Designing a nanobody against glucose-specific EIIA

How does a binder cover exposed hydrocarbon without stranding the polar groups beside it? This site on the bacterial PTS system glucose-specific EIIA component mixes valine, leucine and phenylalanine with histidines, acids and backbone groups, which can be costly to bury without partners.

Target sequence: MSETLILKAPVSGVVYPLERVPDPVFAQKLVGDGLSVDPTDSCLRAPCAGEVIHVHPASHALTLRTAEGVEVLMHIGIDTVSMKGAGFTPRVKAGDRVETGAPLIDFDLDAVATQAKSLLTQIIITSL

Starting nanobody (VHH): EVQLVESGGGLVQAGGSLRLSCVASGIGADIPNMAWYRQPPGNERDWVATIVGGNTRYADSVKGRFTVSRDNAKNTLYLQMNSLEPEDTATYYCWDVLNRIWGQGTLVTVSS

Predicted starting complex, target first:
Amino acid sequence: MSETLILKAPVSGVVYPLERVPDPVFAQKLVGDGLSVDPTDSCLRAPCAGEVIHVHPASHALTLRTAEGVEVLMHIGIDTVSMKGAGFTPRVKAGDRVETGAPLIDFDLDAVATQAKSLLTQIIITSL
Amino acid sequence: EVQLVESGGGLVQAGGSLRLSCVASGIGADIPNMAWYRQPPGNERDWVATIVGGNTRYADSVKGRFTVSRDNAKNTLYLQMNSLEPEDTATYYCWDVLNRIWGQGTLVTVSS
């Protein structure tokens, strides 16, 4: 049985296809399919209800799993792991349940813009 | 800092099998999100397989012959390689996807 999963935008901004992301792992869909957003705000929010199953130690990436088993990776910027958590404040931890719109990670948009390779933020369904 | 160490490479006859291991250590290792790449002699690194959470993906050239798996308790990523062909000869690297860290590599040589 298959259903359409509706995802709300996890961050405001301009949508771009994954192929434009300057990182081959994302652009070539080696971790899954989705899209990217050039963000205009600084709070990553839950695109749907689910359980937080992983928050990266550098706090720039998070995976959410829905009740249906769909896993969604959200990755803020490119090469943002190099900031070693500076500029990222997680609002949740693994095991937390969230509703659509719940704050997940606050990030310093200006810091990412100046220190990272790109602001492009990936929203990827990894379970397909 | 994160360190990845591959092992299990060696010389094998065409049609044979090998199992590669990659042990991750250090603060910040991101075991849920790992990949295997390979670099044939004189060529660029090519993607082989990715494991993200519970989900696996494979390059067409290895699909059905290679299986990636992970033991989270041991911080170890595996690549089971079956039905090896001479074209599989390469240095195999594990890659921590979100930390963007390479392992040191392990050489696999498949003789005809």
């Amino acid at each position: 049985m298959s259903e359409t999963l509706i995802l709300k935008a996890p961050v405001s901004g301009v949508v771009y296809p994954l192929e434009r992301v300057p990182d081959p792992v994302f652009a070539q869909k080696l971790v899954g399919d989705g899209l990217s957003v050039d963000p205009t705000d600084s709070c990553l929010r839950a695109p749907c209800a689910g359980e937080v199953i992983h928050v990266h130690p550098a706090s720039h990436a998070l995976t959410l799993r829905t009740a249906e088993g769909v896993e969604v990776l959200m990755h803020i910027g490119i090469d943002t792991v190099s900031m070693k958590g500076a500029g990222f404040t997680p609002r949740v931890k693994a095991g937390d349940r969230v509703e659509t719109g719940a704050p997940l990670i606050d990030f310093d948009l200006d810091a990412v813009a100046t220190q990272a390779k790109s602001l492009l933020t990936q929203i990827i369904i990894t379970s397909l | 800092e994160v360190q990845l160490v591959e092992s299990g490479g060696g010389l094998v006859q065409a049609g044979g099998s090998l199992r590669l291991s990659c042990v991750a250590s250090g603060i910040g290792a991101d075991i849920p999100n790992m990949a295997w790449y390979r670099q044939p002699p004189g060529n660029e690194r090519d993607w082989v397989a990715t494991i993200v959470g519970g989900n696996t993906r494979y390059a067409d050239s290895v699909k059905g012959r290679f299986t990636v798996s992970r033991d989270n308790a041991k911080n170890t990523l595996y690549l089971q390689m079956n039905s090896l062909e001479p074209e599989d000869t390469a240095t195999y690297y594990c890659w921590d996807v979100l930390n963007r860290i390479w392992g040191q590599g392990t050489l696999v040589t498949v003789s005809s």

All structures and binding outcomes here are computed predictions, not measurements. Numbering is sequential along each chain and follows no antibody scheme. Each trial mutates the reference, meaning the best binder so far, and is compared with it.

Trial 1 makes N99I in CDR3, where Asn99 hydrogen-bonds to target His56. For this binder, the mutation is predicted to hinder binding greatly. Ile99 only grazes target His56 and Val81, and binder Arg57 loses bonds to the target backbone. Position 99 probably needs a polar partner for the histidine.

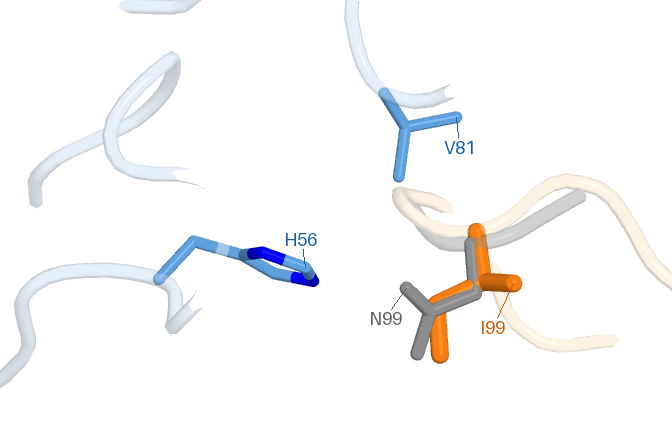
N99I beside target His56 and Val81, with the old side chain gray, the new one orange and target residues blue. Only one of the repeated predictions is pictured each time, with dashes for its possible hydrogen bonds; the discussion ignores those that don't recur across predictions.

Trial 2 is G54L+R57G+L98I. In CDR2, Gly54 skims target Glu71, and Arg57 bonds to the backbone of target Val31, Thr126 and Leu128. In CDR3, Leu98 rests on target His56. For predicted binding, the combination is very harmful. No reliable pose emerges, and the blame cannot be divided.

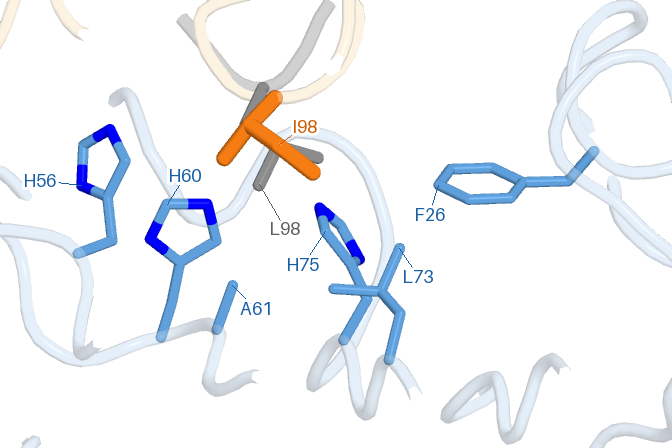
L98I among target Phe26, His56, His60 and His75.

Trial 3 makes N55I in CDR2. Asn55 hydrogen-bonds to the target's Glu71 and Thr126 backbone and lies against its Ser127. With this mutation, modelled binding appears diminished. Ile55 keeps only the Ser127 contact, suggesting that a branched hydrocarbon suits this polar spot poorly.

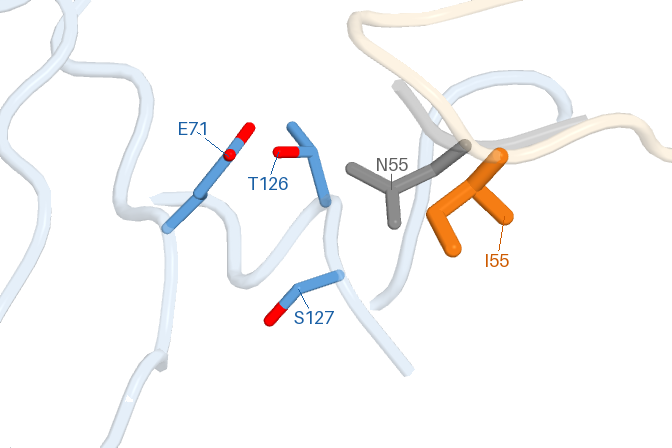
N55I with target Glu71, Thr126 and Ser127.

Trial 4, N55P+R57Y+L98R, replaces two residues that bond to the target backbone, along with the leucine on target His56. The set is predicted to hinder binding severely. The binder cannot be placed with confidence, so contacts offer no explanation.

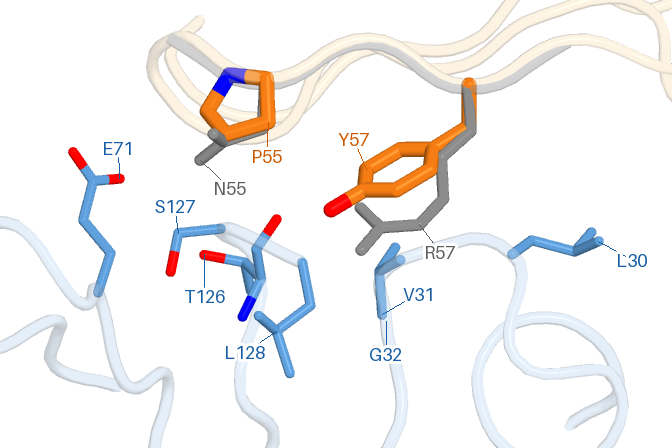
R57Y and N55P, laid onto the reference pose, near target Val31, Glu71 and Thr126.

Trial 5 makes P32W in CDR1, where Pro32 touches target His54. For computed binding, the mutation is harmful. Trp32 reaches target Ile53 as well as His54, while binder Arg57 loses its packing against target Val31. The large indole may gain local contact by disturbing the fit elsewhere.

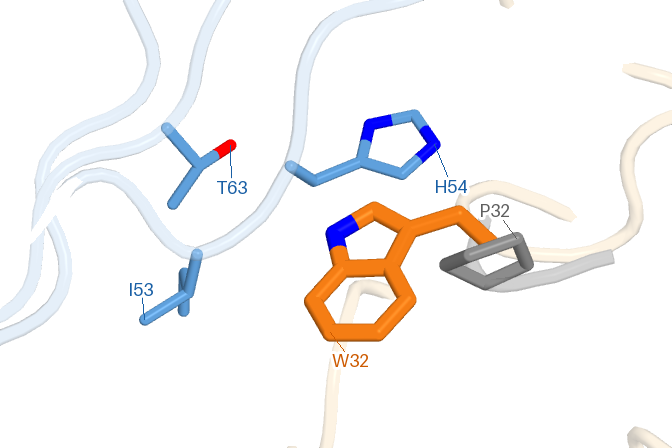
P32W with target Ile53, His54 and Thr63.

Trial 6 is D30L+T50V+R57I. Asp30 in CDR1 bonds to target His54, Thr50 in CDR2 to the backbone of target Leu30, and Arg57 to nearby target backbone. With these mutations, predicted binding appears greatly diminished, and no dependable pose remains. Hydrocarbon side chains cannot make those bonds, a plausible cause, though no single loss is isolated.

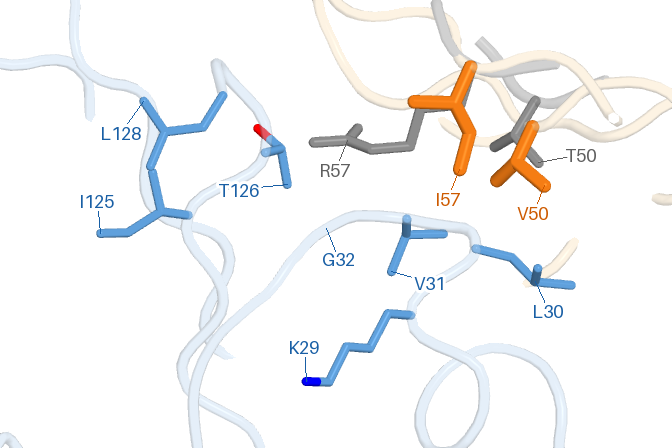
R57I and T50V, laid onto the reference pose, near target Leu30, Val31 and Thr126.

Trial 7, R57S, changes only the arginine that bonds to target Val31, Thr126 and Leu128. It is predicted to hinder binding greatly. Ser57 makes no lasting contact, and the bonds from binder Thr50 to target Leu30 and binder Asn55 to target Glu71 also disappear. Arginine's length and multiple hydrogen-bond donors probably steady CDR2 as a whole.

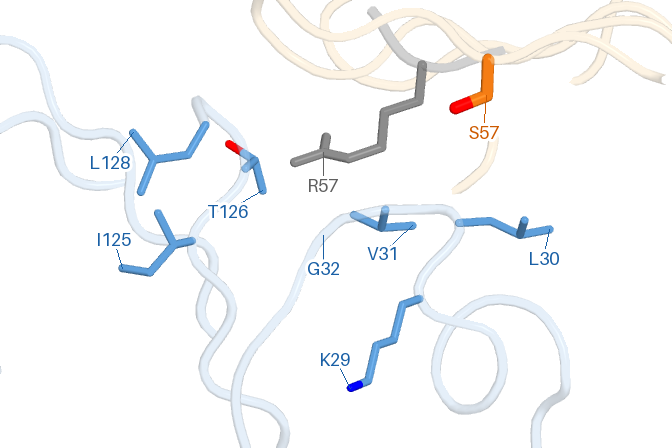
R57S with target Val31, Thr126 and Leu128.

Trial 8, L98T, replaces the leucine lying on target His56. For modelled binding, it is inconsequential, and the reference stands. Thr98 touches target His75 and bonds through its backbone to target His60, while binder Val97 meets target Val25 and Phe26. These gains may simply offset the lost leucine packing.

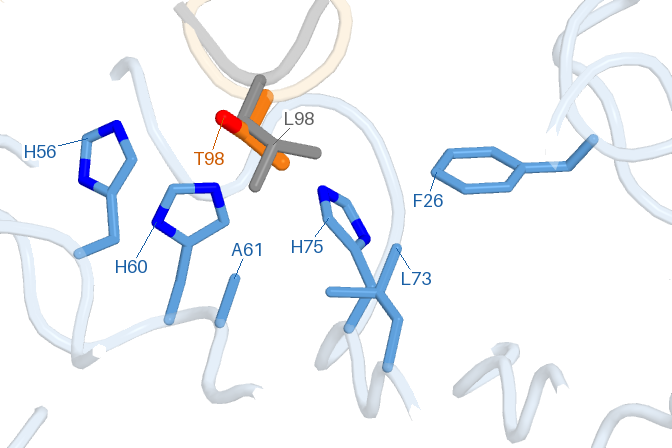
L98T with target Phe26, His56, His60 and His75.

Trial 9, N55Y, replaces the amide bonded to target Glu71 and Thr126. In its presence, predicted binding appears diminished. Tyr55 leans on target Glu71 and Ser127 without hydrogen bonding. Like isoleucine, it seems to bring bulk with no polar compensation.

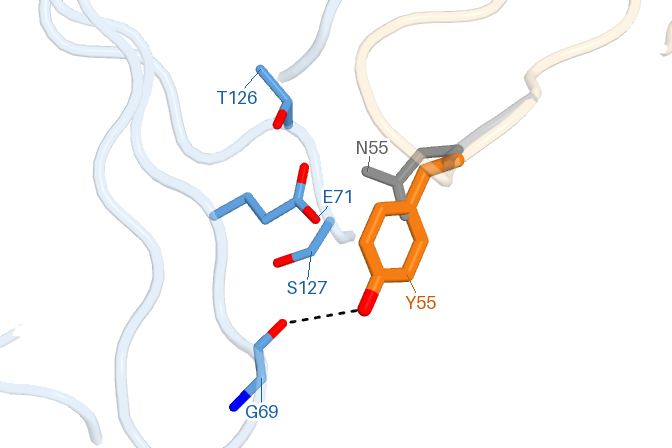
N55Y with target Glu71, Thr126 and Ser127.

Trial 10, L98N, again alters the leucine against target His56. It is expected to hinder binding. Asn98 keeps that contact and adds a backbone bond to target His60, but binder Asn55, Arg57 and Arg100 each lose an interaction. Perhaps this position prefers some nonpolar surface, which leucine and threonine both supply.

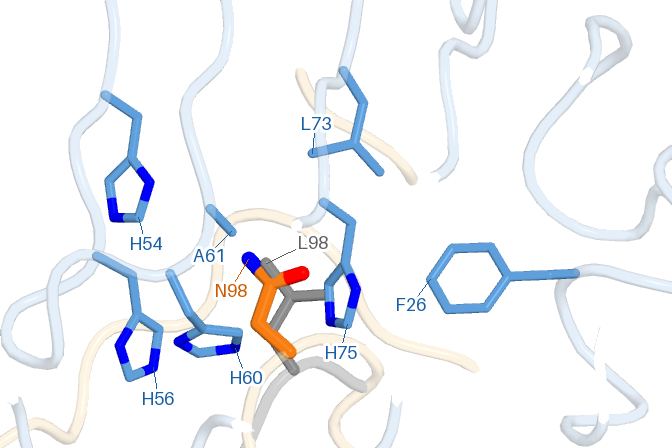
L98N with target His56, His60 and His75.

Trial 11 is G28L+N55Q+R100N. Gly28 in CDR1 brushes target His56 and Pro57, Asn55 bonds to target Glu71 and Thr126, and Arg100 in CDR3 forms salt bridges with target Asp23 and Asp79. For predicted binding, the set is very harmful. Leu28 reaches target Pro57, Ala58 and Lys84, but Gln55 makes no hydrogen bonds, Asn100 finds no stable partner, and binder Trp47 and Thr50 leave target Leu30. The lost charge pairing may contribute, although it is not tested alone.

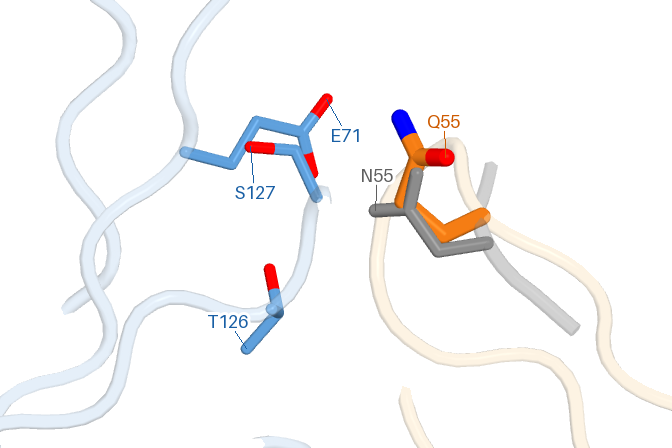
N55Q with target Glu71, Thr126 and Ser127.

Trial 12 makes V52A in CDR2, where Val52 sits against target Val31 and Thr126. With this mutation, computed binding appears enhanced, and the variant replaces the starting design as the reference. Ala52 keeps both contacts and binder Val97 gains target Val25, although binder Asn55 loses its bond to target Glu71. The smaller side chain may let the surfaces settle together more easily.

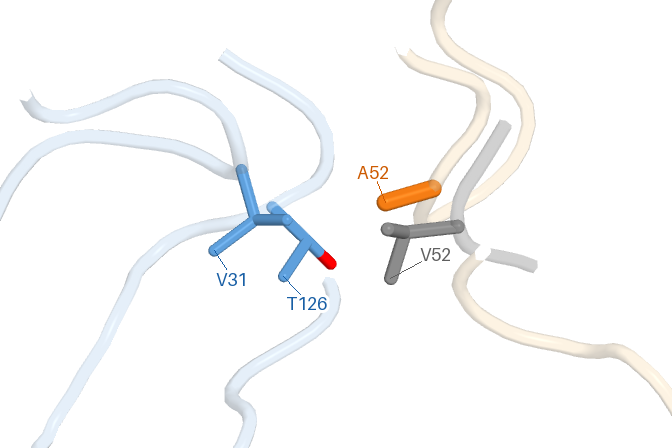
V52A with target Val31 and Thr126.

Trial 13 makes R57N. In the new reference, Arg57 bonds to the backbone of target Val31 and Thr126. The mutation is predicted to hinder binding. Asn57 scarcely reaches target Lys29 and Leu30. As with serine, polarity without length seems insufficient.

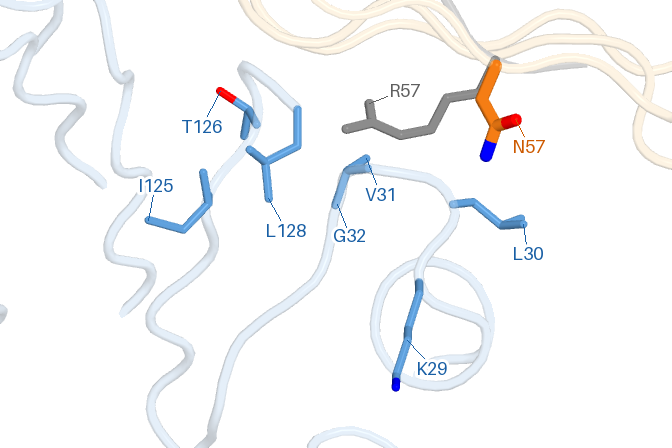
R57N with target Lys29, Leu30, Val31 and Thr126.

Trial 14, P32F, replaces the proline on target His54. For modelled binding, it is beneficial, and it joins V52A in the reference. Phe32 spreads over target Ile53, His54 and Thr63, and binder Gly54 and Asn55 gain bonds to target Glu71. A phenyl ring may fit where indole is too large, though tryptophan was tried without V52A.

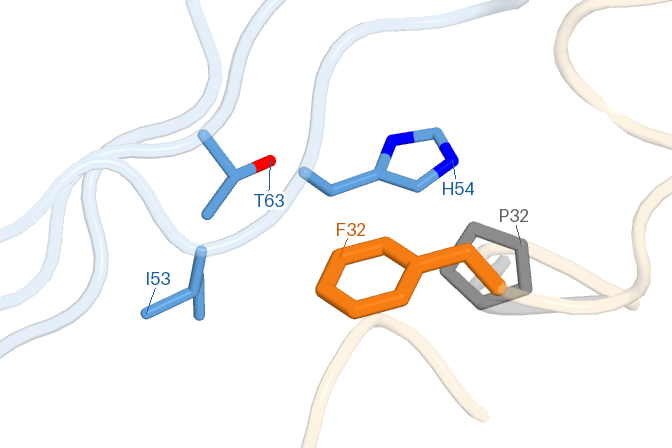
P32F with target Ile53, His54 and Thr63.

Trial 15, G28K, adds a side chain where glycine just grazes target His56 and Pro57. Predicted binding appears essentially unaffected, and the reference keeps glycine. Lys28 touches target Pro57, while binder Asn55 loses its bond to target Glu71. The added contact is probably worth little.

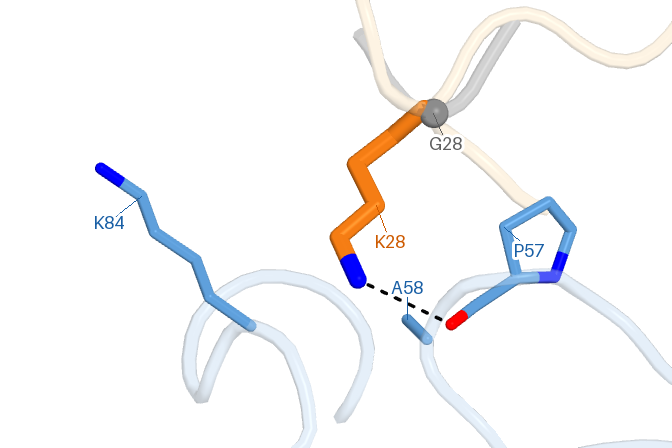
G28K with target Pro57, Ala58 and Lys84.

Trial 16 is N55G+V97I+N99S. Asn55 bonds to target Glu71 and Thr126, Val97 in CDR3 covers target Val25, Phe26 and Val31, and Asn99 bonds to target His56. The combination is predicted to help binding, and all three enter the reference. Gly55 makes almost no contact, Ile97 lies on target Val25 and Val31, and Ser99 preserves the histidine bond. Binder Arg100 loses its salt bridge to target Asp79. No mutation can take sole credit, but the Asn55 bonds seem dispensable here, which supports bulk as the earlier problem at that position.

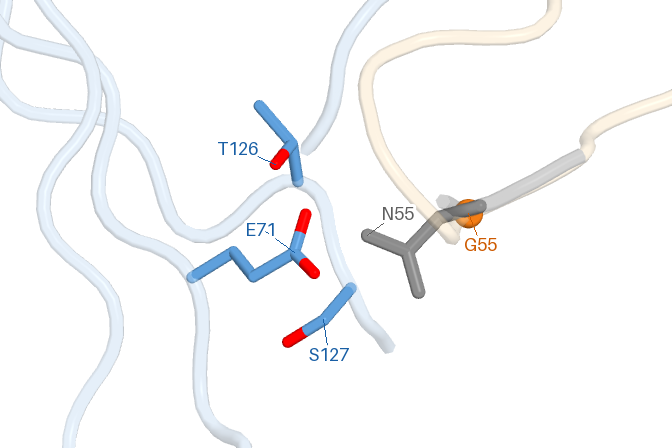
N55G with target Glu71, Thr126 and Ser127.

Trial 17, I97W, replaces the isoleucine on target Val25 and Val31. For computed binding, it is harmful. Trp97 contacts target Phe26, Val31 and Leu73 but gives up Val25. This hydrophobic patch apparently suits a compact aliphatic group better than a broad ring.

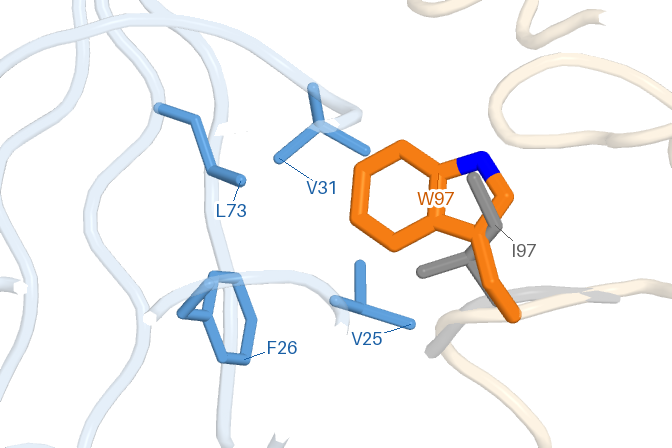
I97W with target Val25, Phe26, Val31 and Leu73.

The best design overall comes from trial 16 and carries P32F+V52A+N55G+V97I+N99S. It is predicted to bind far better than the starting nanobody, with a confidently modelled interface.

Final sequence: EVQLVESGGGLVQAGGSLRLSCVASGIGADIFNMAWYRQPPGNERDWVATIAGGGTRYADSVKGRFTVSRDNAKNTLYLQMNSLEPEDTATYYCWDILSRIWGQGTLVTVSS

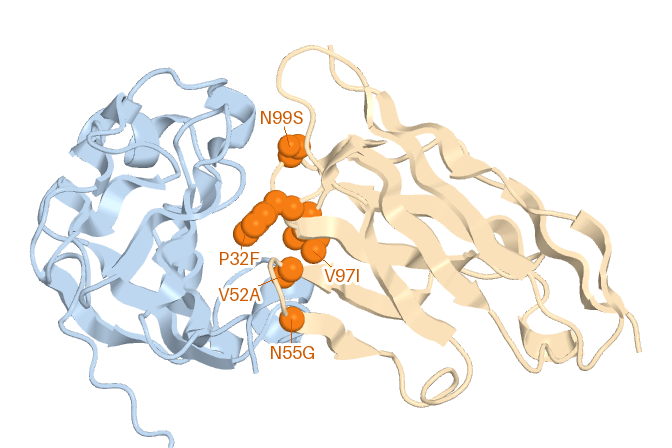
The whole final complex, with the target pale blue, the binder pale orange and side chains that differ from the start as orange spheres.

The predictions favor a binder with well-placed polar anchors. The clearest is Arg57, long enough to bond to the backbone of target Val31 and Thr126. Binder position 99 is best served by a small hydrogen-bonding residue, serine or asparagine, facing target His56. The best design also retains Asp30 on target His54, Thr50 and framework Trp47 on target Leu30, and Arg100 paired with target Asp23, though none is tested alone.

Around these anchors, the predictions favor nonpolar side chains of the right size: phenylalanine at binder position 32 over target Ile53, His54 and Thr63, alanine at 52 against target Thr126, and isoleucine or valine at 97 on target Val25 and Val31. Binder position 98 accepts leucine or threonine among the target's histidines, and 55 accepts glycine in the combination tried. The binder changes to avoid are shortening Arg57, placing isoleucine at 99 or asparagine at 98, adding hydrophobic bulk at 55, and putting tryptophan at 32 or 97, where reaching more target residues comes with weaker predicted binding.